Side-chain changes in a nanobody designed against a bacterial plasmid replication protein

The target was a bacterial plasmid replication protein, or possibly one domain of it: MSEDLKTIKELADELSVTKQNIQYHYQRLPKELQLKSSNGSNLINSKAEKIILDKVESSSKSNTKDQQIEKLTNLLDQ

The starting nanobody, numbered sequentially along its chain, was: QVQLVESGGGSVQAGGSLRLSCAASGVTGPITAMGWFRQAPGKQREFVAAIRWRLGTTYYADSVKGRFTITRDNAKNTMYLQMDSLKPEDTAVYYCNALEYLGTGNYQPYWGQGTQVTVSS

Predicted starting complex, target first:
Amino acid sequence: MSEDLKTIKELADELSVTKQNIQYHYQRLPKELQLKSSNGSNLINSKAEKIILDKVESSSKSNTKDQQIEKLTNLLDQ
Amino acid sequence: QVQLVESGGGSVQAGGSLRLSCAASGVTGPITAMGWFRQAPGKQREFVAAIRWRLGTTYYADSVKGRFTITRDNAKNTMYLQMDSLKPEDTAVYYCNALEYLGTGNYQPYWGQGTQVTVSS
């Protein structure tokens, strides 16, 4: 059962971070974790996801904070 | 489905501290973030603090930076707000909320019932 697969976009939306952030860390995964769909789309399993989350957390910077915090607070304040 | 229950509100003197809790139940999907908003009488609801649930990144309104601390316990689906150096202008009903990710770029917000915080001079 391989129901743990996510696209770059789905993980980015789930975490409320940019696709570019997730893509950056995906490209730095061990090669065996860089899964592809039959169409060539980048896929993320649960092991890859954990690595990416750890990297995204450690690389978070306030430089993009205003745009992301506004989006996030607007989504919360509905 | 998701239900949020706040606790920990009350009355304190200026300079005092309170700790709010928000427990989430009925969660079936991923939580993107949880947050605190507050509403004083006659005023618009305002953002206080938020935390990205899985990442742990925190955000604060300027008016509370350095005095309030948001934390989370993912295992308990519970968020906390430690409020230190309280001022009379912090008096408000505090609402927790959560943002569930539904997939395909769609989200669902949920709100608690609110807990009163009163800070006396």

All structures and effects on binding described here came from computational prediction, and none was measured in a laboratory.

The first variant carried A33R in CDR1, and predicted affinity fell steeply relative to the starting design, which served as the template. The binder's Ala33 had rested against Leu72 and Leu76 of the target. With arginine there, no reliable complex was obtained, probably because a long, charged side chain could not fit against this hydrophobic helical surface.

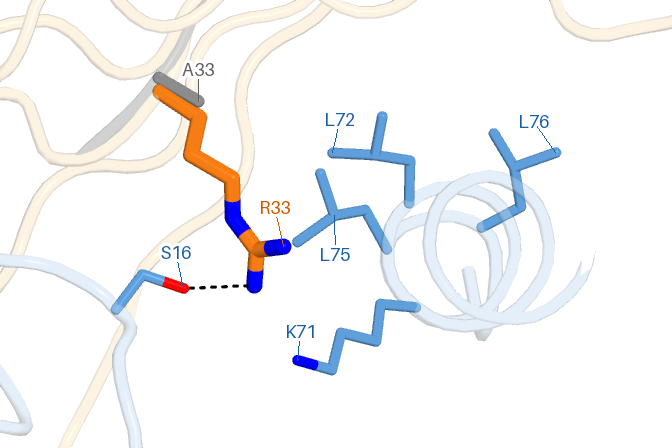
The A33R site with target Leu72, Leu75 and Leu76; in the close-ups, the old side chain is gray, the new one orange and target residues blue. The close-ups each come from a single predicted structure, whose polar contacts are dashed; the text follows the consensus of the predictions, so the two can differ.

With P30S, also in CDR1, the variant scored below the template. Pro30 had packed against the target's Glu14, and serine kept that contact while adding a hydrogen bond to the same residue. The contacts therefore did not explain the decline, although proline's rigid ring may have helped to hold the loop in shape.

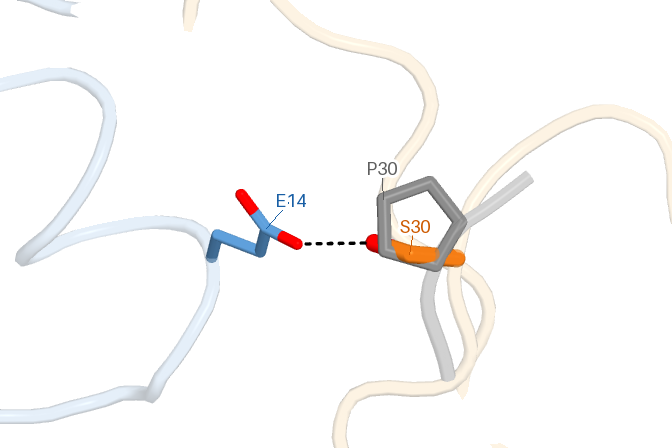
The P30S change beside Glu14 of the target.

The CDR2 change R52Y underperformed in silico. Arg52 had formed hydrogen bonds to the target backbone at Leu15 and Ser16 and lain against Leu72. Tyrosine touched all these residues but bonded only to Ser16. Elsewhere, the binder's Thr32 gained contact with Ser16, while its Thr104 lost a backbone hydrogen bond to target Glu10. A rigid ring seemed to serve the target backbone less well than arginine, a flexible hydrogen-bond donor.

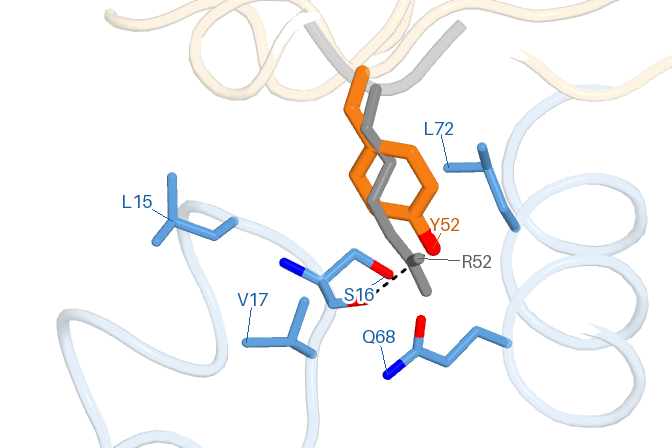
Position 52 in R52Y, with target Leu15, Ser16, Val17 and Leu72.

Predicted affinity decreased with A98H in CDR3. Ala98 had only grazed the target's Leu76, and histidine made no persistent contact with the target. So marginal a loss hardly accounted for the result; the larger side chain may instead have disturbed the base of the loop.

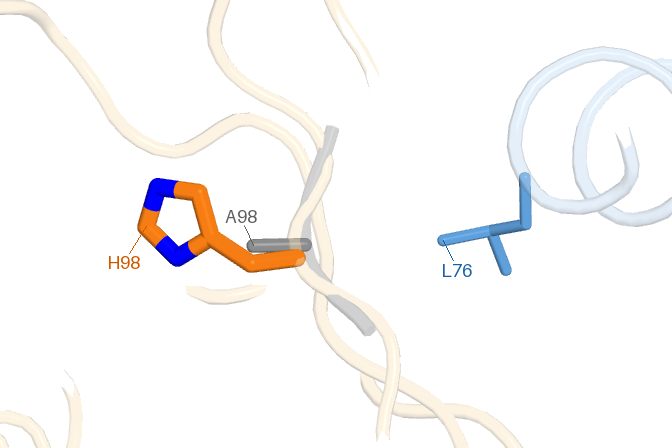
The A98H change shown with target Leu76.

The T32A variant, altered in CDR1, came out far behind in the prediction. Thr32 had made a hydrogen bond to the backbone of target Glu14, and with alanine the binder could no longer be placed with confidence. Since alanine lacks a hydroxyl, this small polar group was probably an important anchor.

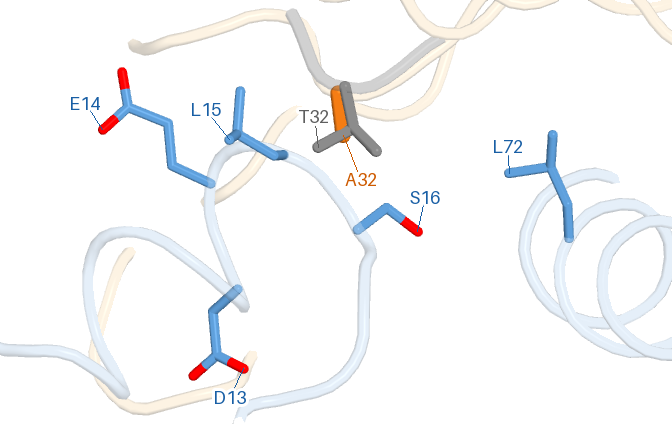
T32A and the target stretch from Asp13 to Ser16.

Introducing P30V into CDR1 made predicted affinity fall sharply. Valine packed on target Glu14 as proline had, but in CDR3 the binder's Tyr101 and Thr104 lost their hydrogen bonds to target Glu10. Neither a polar nor a hydrophobic replacement had matched proline despite keeping its contact, which suggested that its value lay in loop geometry.

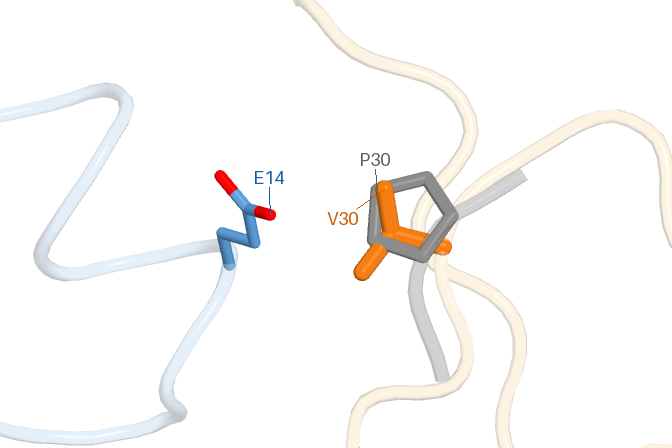
The P30V change next to target Glu14.

R52G, in CDR2, scored far below the template. Removing the side chain took away the group that had bonded to the target's Leu15 and Ser16 and covered its Leu72, and no dependable binding arrangement emerged. Tyrosine had retained part of this role at a smaller cost, whereas glycine could supply none of it and may also have loosened the loop.

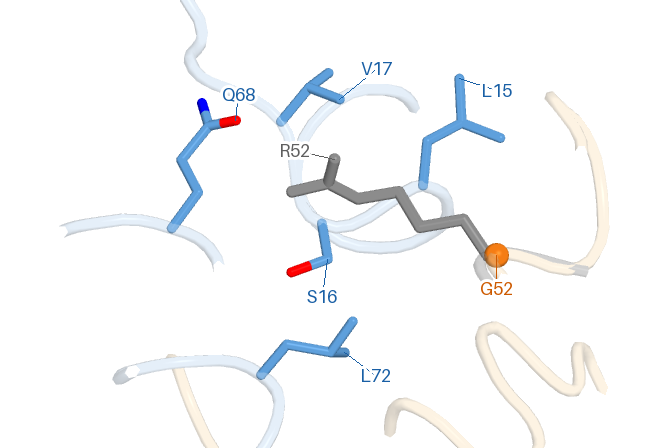
The R52G variant laid onto the earlier design's pose, with target Leu15, Ser16 and Leu72.

With Y59F in CDR2, predicted affinity rose. Phenylalanine packed on the target's Ile69 and Leu72 just as tyrosine had. The binder's Thr32 gained contact with target Ser16, and its Arg52 gave up the bond to the Leu15 backbone. The tyrosine hydroxyl had shown no hydrogen bond to the target, so removing it plausibly suited this nonpolar patch. The variant became the new template.

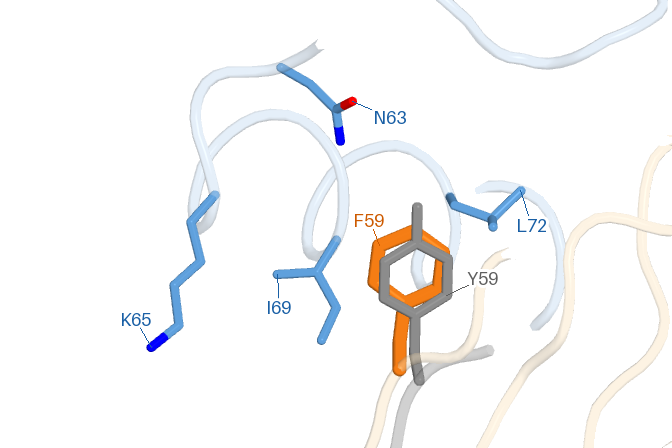
Y59F with Ile69 and Leu72 of the target.

On this template, the CDR3 change L99D underperformed in silico by a wide margin. Leu99 had lain against the target's Leu75, and the aspartate variant yielded no trustworthy complex. A carboxylate is costly to bury against leucine, and the acidic residues in this region of the target may have added repulsion.

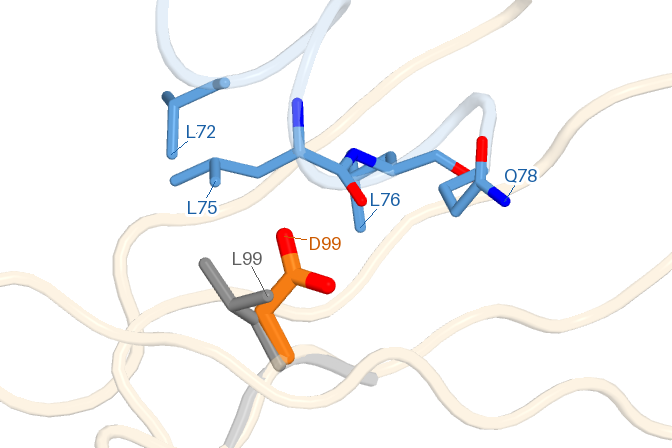
The L99D site with target Leu72, Leu75 and Leu76.

Predicted affinity decreased greatly with Y107L, also in CDR3. Tyr107 had hydrogen-bonded to the backbone of target Asp13 while packing against both Asp13 and Leu75. Leucine kept only the Leu75 contact. The binder's Tyr101 and Thr104 also lost their bonds to target Glu10, and a new contact between its Phe59 and target Gln68 did not compensate. Hydrophobic packing alone appeared insufficient at position 107.

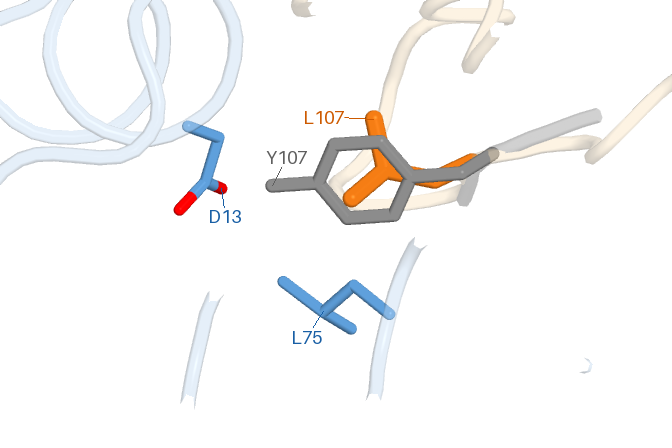
Y107L shown with target Asp13 and Leu75.

The CDR2 variant F59L scored about level with the template. Leucine met the target's Ile69 and Leu72 as phenylalanine had, although the binder's Arg52 lost a contact with target Val17. This suggested that position 59 needed a nonpolar side chain but not necessarily an aromatic one. Phe59 was retained.

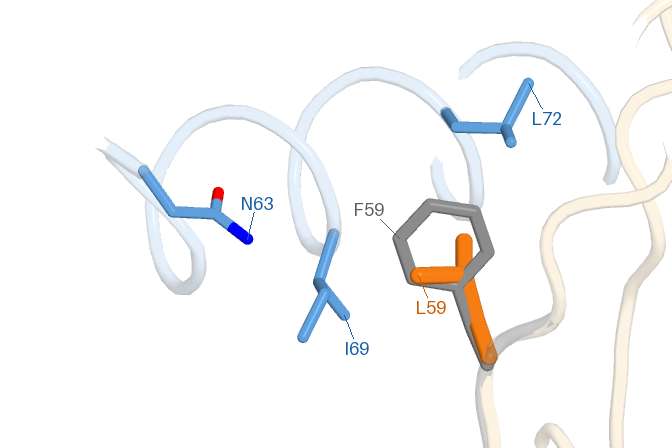
The F59L change beside target Ile69 and Leu72.

G105V in CDR3 came out far behind in the prediction. Gly105 had only brushed the target's Glu10 and Asp13, yet with valine the position of the binder became uncertain. Such slight contact did not explain the loss. The loop may have needed a backbone conformation accessible to glycine, or lacked room for a branched side chain.

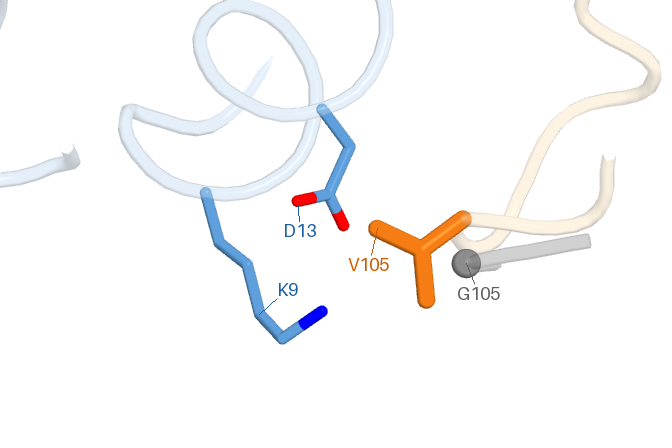
The G105V variant laid onto the earlier design's pose, with target Lys9 and Asp13.

Predicted affinity fell with R52N in CDR2. In the current template, Arg52 bonded to the backbone of target Ser16 and packed on Val17; asparagine bonded to the Leu15 backbone instead. Binder residues 57 to 59 gained contacts with target Lys65, while the binder's Thr32 and Trp111 lost theirs with Ser16 and Asp77, respectively. Arginine had now outperformed tyrosine, glycine and asparagine in silico, probably because it combined reach, flexibility and hydrogen-bond donation.

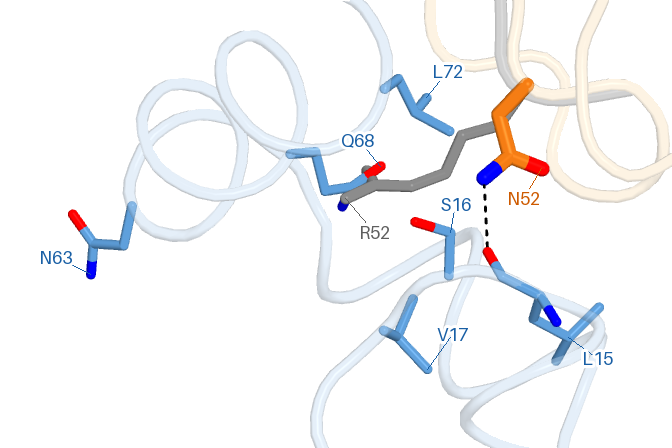
Position 52 in R52N, with target Leu15, Ser16 and Val17.

The variant with N97Q, at the start of CDR3, scored below the template. Like asparagine, glutamine packed on target Leu76 and hydrogen-bonded to its backbone. However, the binder's Pro109 lost contact with target Gln78, and its Trp111 with target Asp77. The extra methylene group may have pushed the end of the target chain away from these residues.

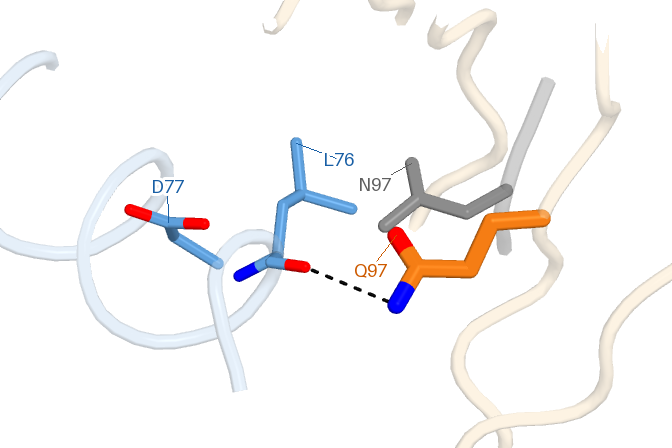
N97Q with Leu76 and Asp77 of the target.

Y107F in CDR3 produced a large decrease in predicted affinity. The ring still packed against the target's Asp13 and Leu75, but the hydrogen bond to the Asp13 backbone was gone, as was the contact of binder Arg52 with target Val17. Because only the hydroxyl had been removed, its bond was the likely cause. The same chemical change had been favorable at position 59, where the hydroxyl had no such partner.

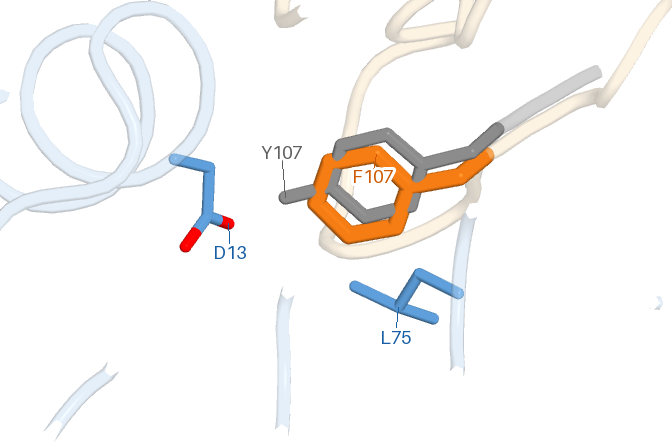
The Y107F change with target Asp13 and Leu75.

Y107Q, at the same position, scored far below the template. Glutamine can donate hydrogen bonds, but it made only glancing contact with the target's Asp13 and Leu75. The bonds from binder Tyr101 and Thr104 to target Glu10 disappeared, along with the contact of Arg52 with target Val17. Taken together, the replacements suggested that tyrosine's ring both supplied packing and held its hydroxyl within reach of the target backbone.

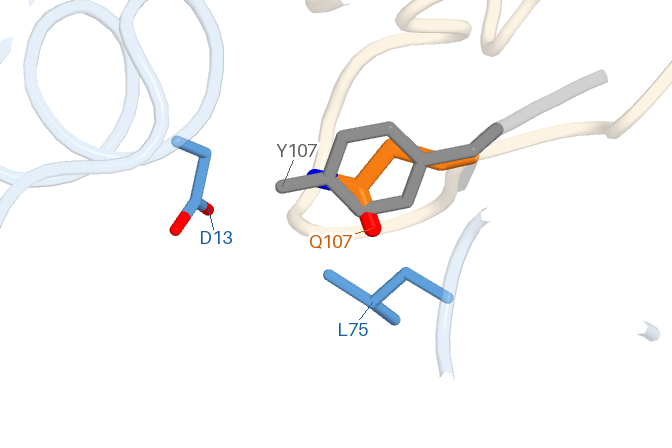
Glutamine in place of tyrosine in Y107Q, with target Asp13 and Leu75.

With A50Y in CDR2, predicted affinity increased. Ala50 had scarcely reached the target's Leu76, whereas tyrosine packed on both Leu72 and Leu76, apparently filling unused space over the helix. The binder's Arg52 regained its bond to the Leu15 backbone and its contact with Leu72, while leaving Val17. Its Phe59 no longer touched Leu72, and its Trp111 gained a hydrogen bond to the backbone of target Gln78. The change was kept.

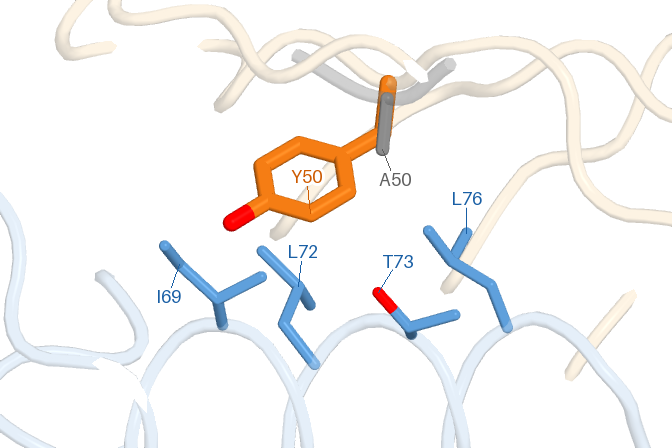
A50Y with target Ile69, Leu72, Thr73 and Leu76.

The best design overall thus combined Y59F and A50Y. It came out ahead of the starting nanobody in the prediction, and its interface was modelled with confidence. Its sequence was: QVQLVESGGGSVQAGGSLRLSCAASGVTGPITAMGWFRQAPGKQREFVAYIRWRLGTTFYADSVKGRFTITRDNAKNTMYLQMDSLKPEDTAVYYCNALEYLGTGNYQPYWGQGTQVTVSS

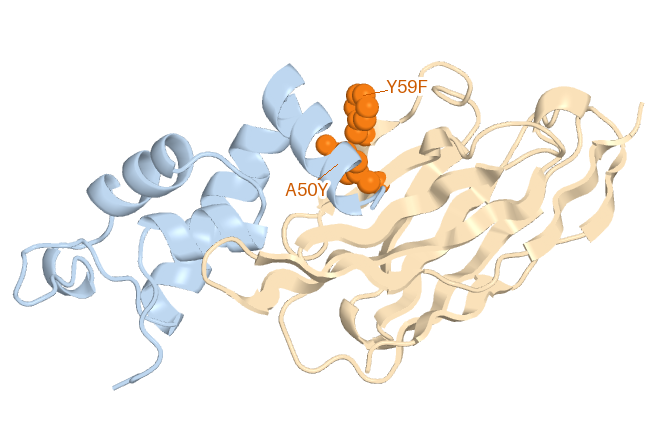
The whole final complex, with the target in pale blue, the binder in pale orange and the side chains that differ from the start as orange spheres.

Against the target's helical surface of Ile69, Leu72, Leu75 and Leu76, the predictions favored hydrophobic packing matched to the available space. The binder did best with a small alanine at position 33, a tyrosine ring at 50, phenylalanine or leucine at 59, and leucine at 99. Charged replacements at 33 and 99 were strongly disfavored.

Along target residues 13 to 16, the predictions favored well-placed hydrogen bonds to the backbone, supplied by the hydroxyls of the binder's Thr32 and Tyr107 and by its long Arg52 side chain. At the target's chain end, Asn97 bonded to the Leu76 backbone and was preferred to the longer glutamine. The binder's Tyr101 and Thr104 bonded to target Glu10, and every variant seen to lose either bond fell behind. Salt bridges from binder Arg54 to target Glu14 and Glu49, and from framework Arg45 to target Asp77, were present in both the starting and final models, but these positions were not varied.

The predictions also favored keeping the binder's Pro30, Ala98 and Gly105, probably for the shape of its loops. The changes to avoid were those that put charge against the target's leucines, removed a group bonded to its backbone, or added bulk where the loops appeared to have no room.